# Minibinder variants against an Undibacterium effector binding domain-containing protein

The target was an effector binding domain-containing protein from Undibacterium, possibly a single domain of it.

Target sequence: MKQQQIAGFYVSGPCVRTTNAAETGPNGRIPGLWGSFFASQPDLSQSMYGVYSHYASDLHGEFNVTAGVKADIDTTPGVHIQSGSYLAFPAQGTMPDAIIQTWQTIWEHFAQQHDYERAYGTDFEEYLGPESGIIYIGIKPRSV

Starting binder: MFEEIYRKIKAELRRFGLDDVEEENVEQMARALLSAKEKGKISSEEAEEFAISIIVAHKFIRQ

Modelled complex:
Amino acid sequence: MKQQQIAGFYVSGPCVRTTNAAETGPNGRIPGLWGSFFASQPDLSQSMYGVYSHYASDLHGEFNVTAGVKADIDTTPGVHIQSGSYLAFPAQGTMPDAIIQTWQTIWEHFAQQHDYERAYGTDFEEYLGPESGIIYIGIKPRSV
Amino acid sequence: MFEEIYRKIKAELRRFGLDDVEEENVEQMARALLSAKEKGKISSEEAEEFAISIIVAHKFIRQ
Repeated sequence: MKQQQIAGFYVSGPCVRTTNAAETGPNGRIPGLWGSFFASQPDLSQSMYGVYSHYASDLHGEFNVTAGVKADIDTTPGVHIQSGSYLAFPAQGTMPDAIIQTWQTIWEHFAQQHDYERAYGTDFEEYLGPESGIIYIGIKPRSV
Repeated sequence: MFEEIYRKIKAELRRFGLDDVEEENVEQMARALLSAKEKGKISSEEAEEFAISIIVAHKFIRQ
């Protein structure tokens, strides 16, 4: 895990709006979103991104998810990954296990108190290859 | 081909302890992947396994 400054950029791809509660149930939207992304004929020689954005509040509210590839311009559908401070969590190894376990590590990390907290701006997964990913969590100074 | 993809998705979900996913949901995932395969966008067994892995992972990911 490393703290990193990220310059903002665009991701182009399909998008859904959902909640954590909805995704726990039988009709979650995120797996279908990725199905739509793969059906859209992406160039798999590039990194794929899963982007969580437009949070209504925090982990309890609605948010958008975009599955896509890096783009040079704003597109519709698409999303802008905010420039700012992120924690980068490597997800190395066999998928899906590596990415699932890394999200569990992220949850455990933010269950502890730090001098920063989740910003709930943009958070994203980068899939560099079949055994290589990174999850970036946007952070801000903790409110006292 | 559909049945094979369907079984692979179910097997991955079951491996993570989720064996009660609605059949319609699993069918939707399988149909999307089959469509991508038929269009030549998933042209290898490795690419198919990777796509299945990403789709299955997002059943278990929460913000």

All structures and effects described here come from prediction rather than measurement, and real binding may differ.

## F16Y/A36L

The first mutant, F16Y/A36L, was predicted to bind worse than the starting design, which remained the template. In binder helix 1, F16 had packed on target P96, D97 and I100. Tyrosine added a hydrogen bond to D97 but left I100, and the neighboring binder R15 lost its salt bridge to D97. In helix 2, L36 reached target F38 and Q41, while binder E22 and N25 let go of target P26. These losses may have outweighed the gains.

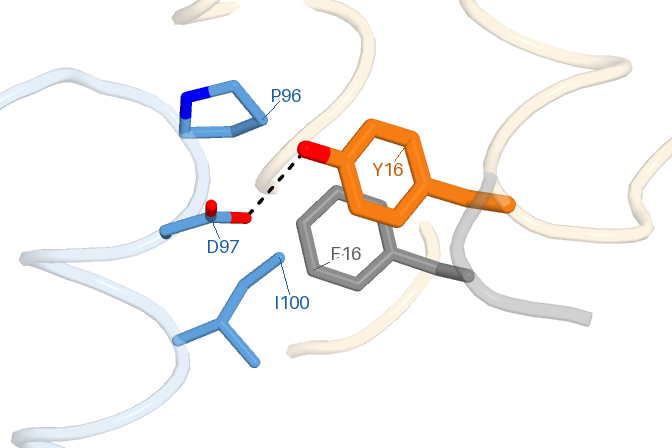
F16Y beside target P96, D97 and I100, with the old side chain in gray, the new one in orange and target residues in blue. Here and below, any dashes link polar atoms that lie close in one sampled model; the text goes by what most predictions agree on, which may be fewer bonds.

## Q63H

Q63H, at the binder's C-terminus, was computed to be unfavorable. Glutamine had nestled among target Y52, Y55, F63 and W103, with side-chain hydrogen bonds to Y55 and R118. Histidine found a hydrogen bond to Y52 but lost both Y55 and R118, suggesting that the flexible amide reached polar partners that the ring could not.

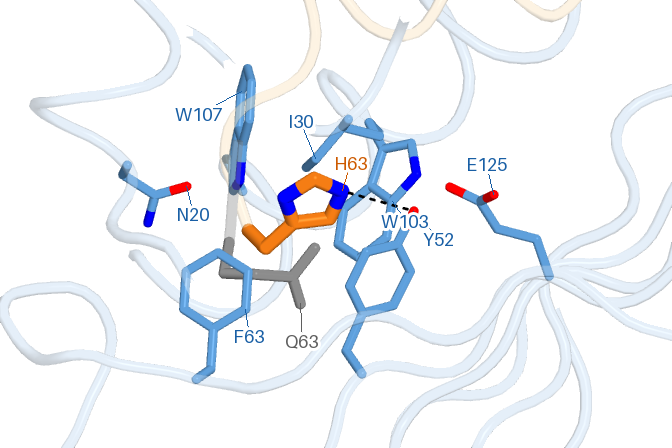
Q63H with target N20, Y52, F63 and W103.

## A57P

Replacing A57 with proline was predicted to be strongly deleterious. The alanine, in binder helix 3, had rested against target P96 and I100, and the mutant could not be placed reliably on the target. Proline lacks the backbone NH needed for helical hydrogen bonding and probably distorted this helix.

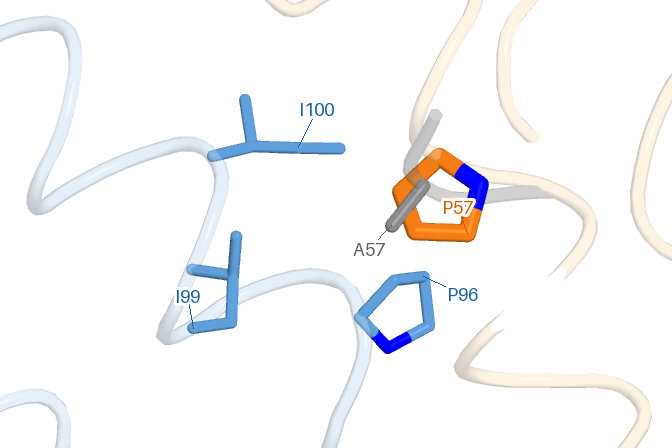
A57P with target P96, I99 and I100.

## A36L/R62P

The A36L/R62P mutant was expected to be a much weaker binder, and it yielded no trustworthy complex. In the template's tail, R62 packed on target N20, E23, T24 and W107, hydrogen bonding to T24, the E23 backbone and, through its own backbone, W107. Proline has neither the reach nor the donors of arginine, which made it a likely contributor, although L36 was not tested alone.

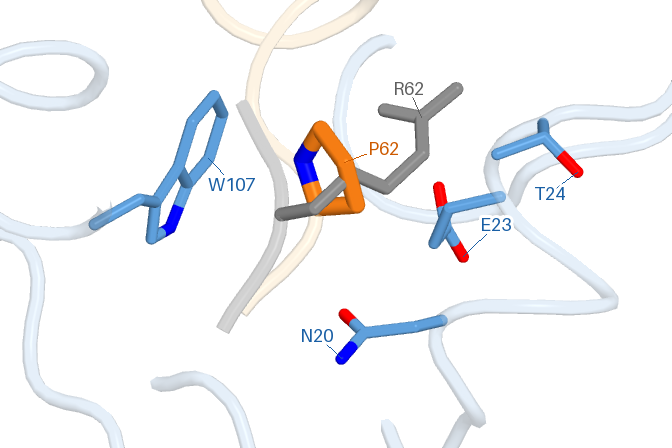
R62P with target N20, E23, T24 and W107.

## F50Y/R62P

Combining F50Y with R62P was predicted to be deleterious. In helix 3, Y50 preserved the phenylalanine's packing on target M48, G129 and P130 and added a hydrogen bond to the G129 backbone. P62, however, only grazed target N20, W103 and W107, and the adjacent binder Q63 lost target Y55. A loosened tail plausibly cost more than the hydroxyl could repay.

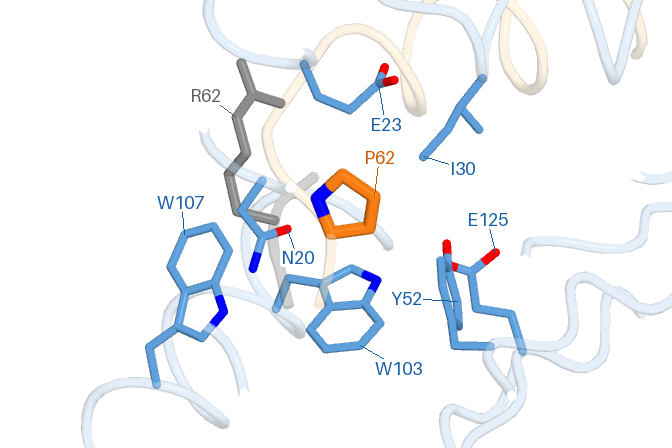
R62P with target N20, E23, W103 and W107.

## A36L/I55V

A36L/I55V was predicted to bind worse. Binder I55, in helix 3, had covered target P31, W34, G35 and F38, whereas the shorter valine retained only P31. L36 again packed on target F38, which alanine had merely brushed. Shrinking residue 55 may have underfilled this nonpolar patch, but every mutant containing L36 also fell behind, so the cause remained uncertain.

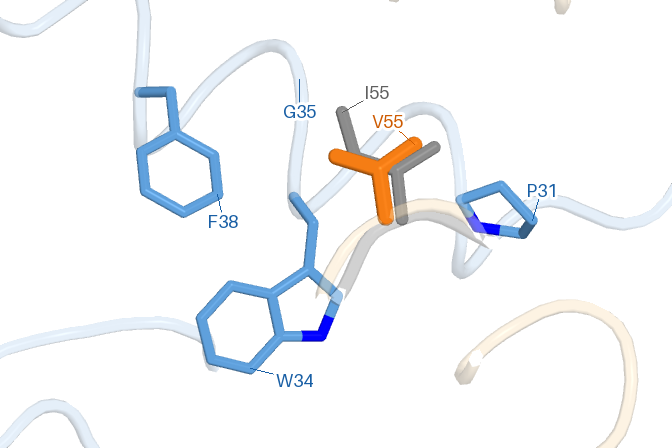
I55V with target P31, W34, G35 and F38.

## K41L/R62Q

The pair K41L/R62Q was computed to be unfavorable. In the loop before helix 3, leucine packed on target Q41 just as lysine had. Q62 kept target N20 and W107 but lost E23 and T24, and binder A36 settled onto target F38. The tail again looked the likelier cause, since glutamine is shorter than arginine and uncharged.

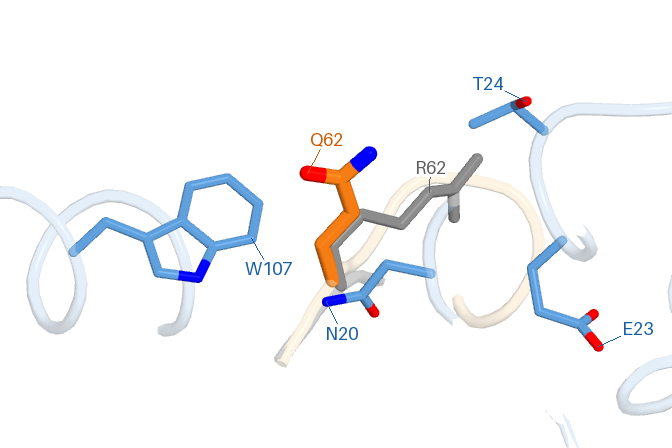
R62Q with target N20, E23, T24 and W107.

## I55M/A57T

With I55M/A57T, both in helix 3, the design was expected to be a weaker binder. M55 made only glancing contact with target P31 and W34, and T57 traded target P96 and I100 for I99. Binder I61 moved from I99 to I100, while binder H58 lost target Y127 and Q63 lost its hydrogen bond to target Y55. The pattern suggested that the altered side-chain shapes had unseated the helix end.

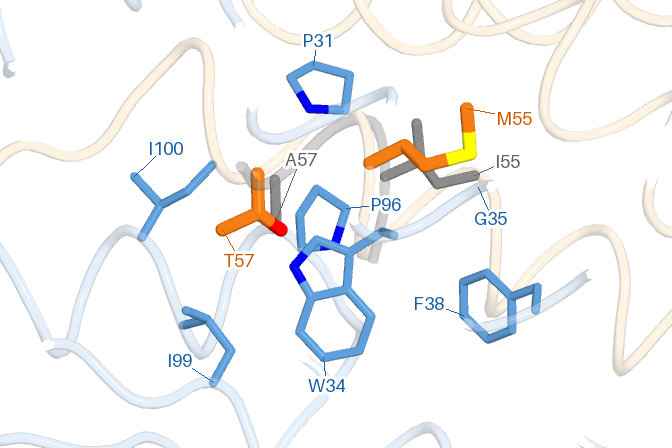
I55M/A57T with target P31, W34, F38, P96, I99 and I100.

## Q28F/K39H

Q28F/K39H, both in helix 2, was predicted to be beneficial and became the template. Q28 had made no lasting contact, whereas F28 lay on target G32, where the absence of a side chain can let a flat ring approach a helix closely. H39 packed on target Q41, in place of lysine's faint contact with target A39. Binder L33 and A36 also gained target F38, and F50 gained Y127. The broader packing probably helped, though the replacements could not be credited separately.

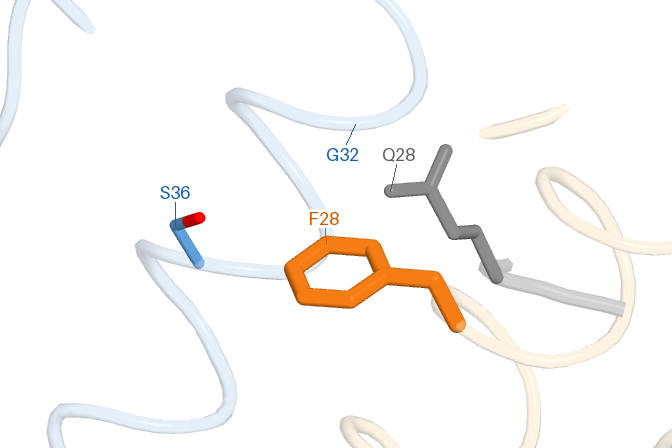
Q28F with target G32 and S36.

## S53N

On this template, S53N was predicted to bind worse. Like serine, the asparagine in helix 3 packed on target M95 and P96 and hydrogen bonded to the M95 backbone. Further along, binder A57 lost target I100, and H58 lost P31 while gaining a hydrogen bond to Y127. The local contacts did not explain the result, though the larger residue may have nudged the helix.

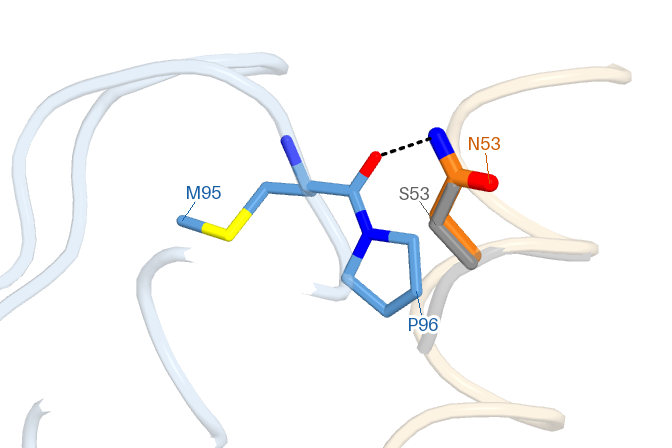
S53N with target M95 and P96.

## A57P/R62M

A57P/R62M was computed to be highly unfavorable, with no dependable binding arrangement. Methionine could not supply the arginine side chain's hydrogen bonds to target E23 and T24. However, A57P alone had been similarly disruptive, so this mutant revealed little about M62.

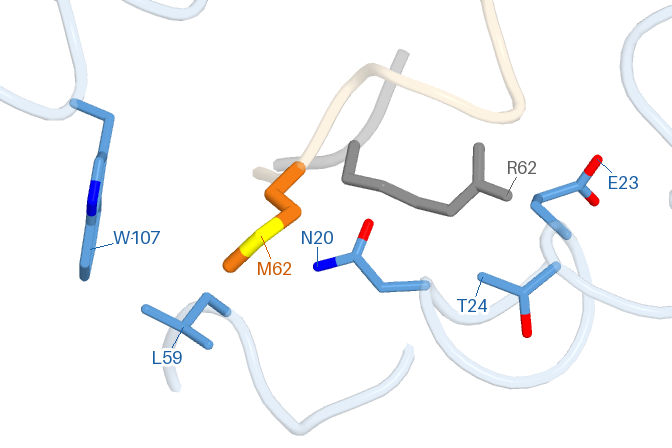
R62M with target N20, E23, T24 and W107.

## I54W/F60L

The helix 3 replacements I54W/F60L were predicted to be severely deleterious. I54 had fitted among target W34, M48 and Y127, and F60 had covered target I100. The mutant's placement was too uncertain to interpret. Tryptophan may have overfilled a space suited to isoleucine, and leucine may have covered I100 less well.

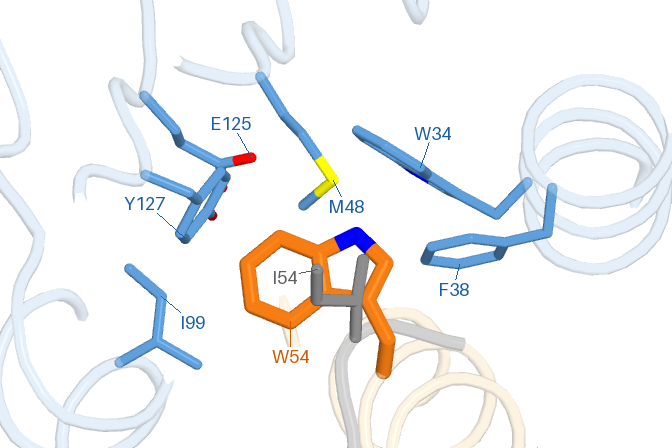
I54W with target W34, F38, M48 and Y127.

## E22W/H58V

E22W/H58V was expected to be a far weaker binder, and no reliable complex emerged. E22, in the binder's first loop, had touched only target P26. H58 in helix 3 had packed on target I30, P31, W34 and Y127 and hydrogen bonded to W34, Y52 and E125. Valine offers neither a ring nor polar side-chain atoms, making it the more likely culprit.

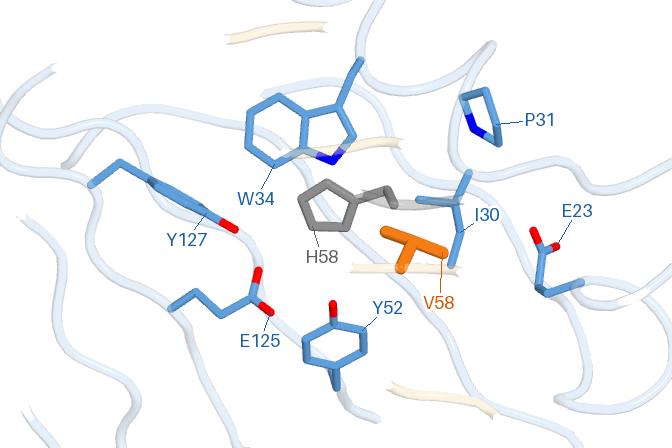
H58V with target I30, P31, W34, Y52, E125 and Y127.

## A57M

A57M alone was predicted to bind much worse. Methionine kept target I100, left P96 and extended to I99 and Y127, which binder I61 and H58, respectively, no longer touched. Binder N25 also lost its hydrogen bond to the target P26 backbone, though K59 gained one to the E23 backbone. As with threonine, a larger residue at 57 appeared to displace its neighbors.

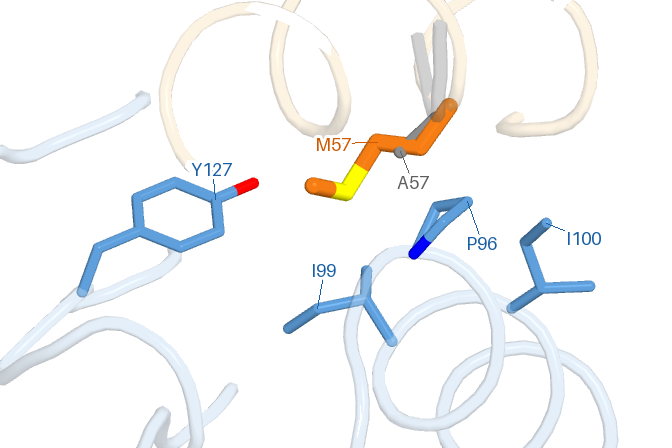
A57M with target P96, I99, I100 and Y127.

## F28Y/F50I

The mutant F28Y/F50I was computed to be very unfavorable and could not be positioned with confidence. F28 had rested on target G32, while F50 had spread across target M48, M95, Y127, G129 and P130. A smaller, branched isoleucine probably could not cover that surface, although the hydroxyl at 28 may also have contributed.

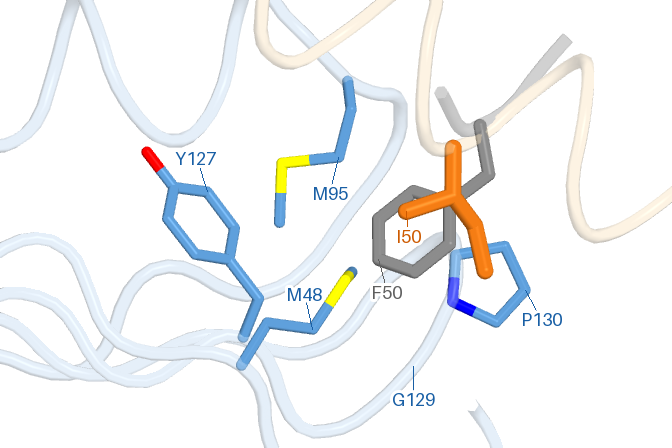
F50I with target M48, M95, Y127, G129 and P130.

## N25Y/A51M

N25Y/A51M was predicted to be deleterious. In helix 2, Y25 exchanged asparagine's hydrogen bond to the target P26 backbone for bonds to the backbones of target G28 and G32, and packed on P31. In helix 3, M51 kept target F38 and added L44, while binder A36 lost F38. The mostly added contacts offered no clear reason for the decline.

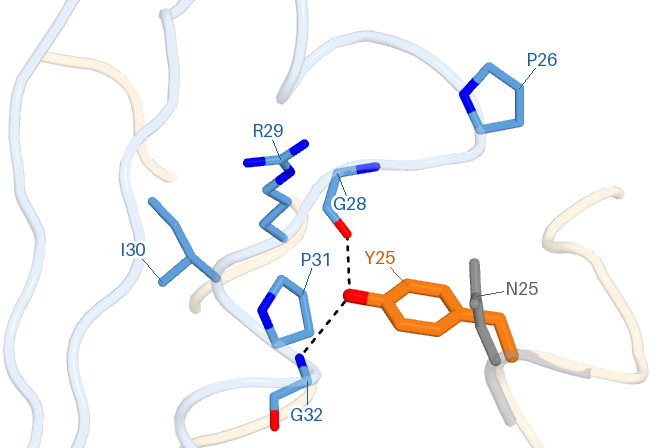
N25Y with target P26, G28, P31 and G32.

## F28Y/K59F

F28Y/K59F was expected to be a stronger binder and was adopted as the template. Y28 shifted from target G32 to G35 and S36, hydrogen bonding to S36. In helix 3, F59 gave up lysine's hydrogen bond to the target G25 backbone but still packed on P31, and proline makes a good partner for an aromatic face. Binder A32 gained target A39, V56 gained P96, and H39 hydrogen bonded to Q41. Meanwhile, binder E22 and N25 released target P26, and A36 released F38.

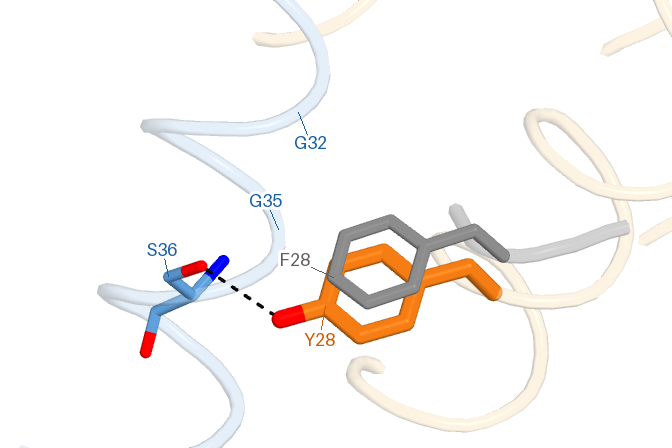
F28Y with target G32, G35 and S36.

## Y28F

The reversal Y28F was predicted to bind better still, and it was carried forward. Phenylalanine lost the contact and hydrogen bond with target S36 and lay over G32 and G35, apparently a better fit for the ring. This design differed from the Q28F/K39H template only by K59F, so the two successive gains also showed that F59 was itself predicted to be beneficial.

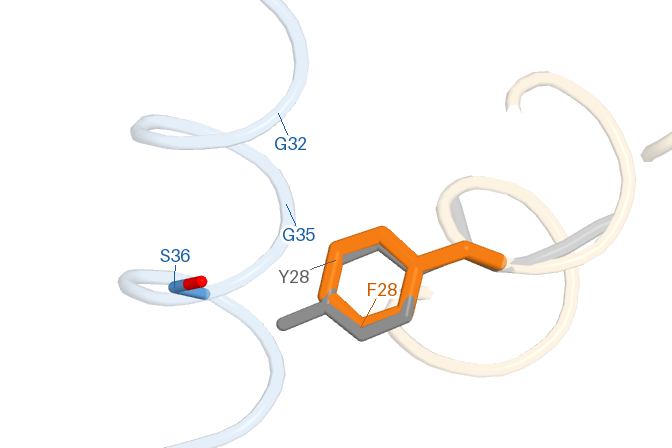
Y28F with target G32, G35 and S36.

## F59K/I61V

F59K/I61V was predicted to be strongly deleterious. K59 packed on target P31 and restored hydrogen bonds to the E23 and G25 backbones. In the tail, V61 kept target W103 but swapped I99 for Y52. Binder I55 gained target W34 and A57 gained P96 and I99, but binder L18, D20 and V21 all lost target P26. The result agreed with a preference for phenylalanine at 59, though the shorter valine may have shared the blame.

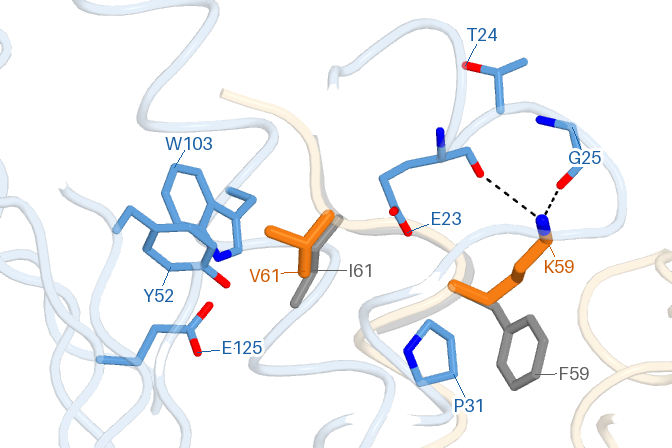
F59K/I61V with target E23, G25, P31, Y52 and W103.

## Final design

The best design overall came from Y28F and carried Q28F/K39H/K59F relative to the start. It was predicted to bind far better than the starting design, with a confidently modelled interface.

Final binder: MFEEIYRKIKAELRRFGLDDVEEENVEFMARALLSAKEHGKISSEEAEEFAISIIVAHFFIRQ

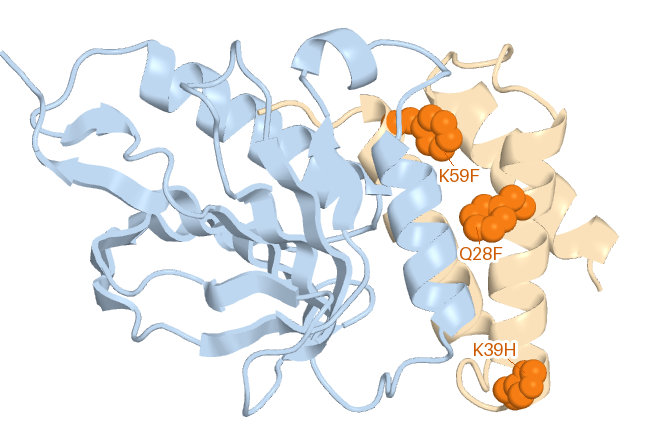
The final complex, with the target in pale blue, the binder in pale orange and the side chains that differ from the start as orange spheres.

## What the predictions favor for this target

The predictions favored a binder anchored by helix 3 and its tail. Along the helix, they favored a ring at 50 over target M48, Y127 and P130, isoleucine at 54 and 55 against the W34/F38 patch, and a histidine at 58 that both packed and hydrogen bonded to target W34 and E125. Small residues suited 53 and 57, beside target M95, P96 and I100. In the tail, I61 covered target I99 and W103, while the long polar side chains of R62 and Q63 reached target E23, T24, Y55 and R118. Several of these preferences rested on paired replacements and were correspondingly less certain.

Around that core, the models preferred phenylalanine at 28 over target G32 and G35, and at 59 against target P31. The best design also had H39 beside target Q41 and kept R15 and F16 against target D97 and I100.

The predictions argued against proline at 57 or 62, extra bulk at 53, 54 or 57, and shortening the anchoring side chains. New hydrogen bonds were no guarantee of progress: Y28 made one, yet plain phenylalanine was predicted to bind better.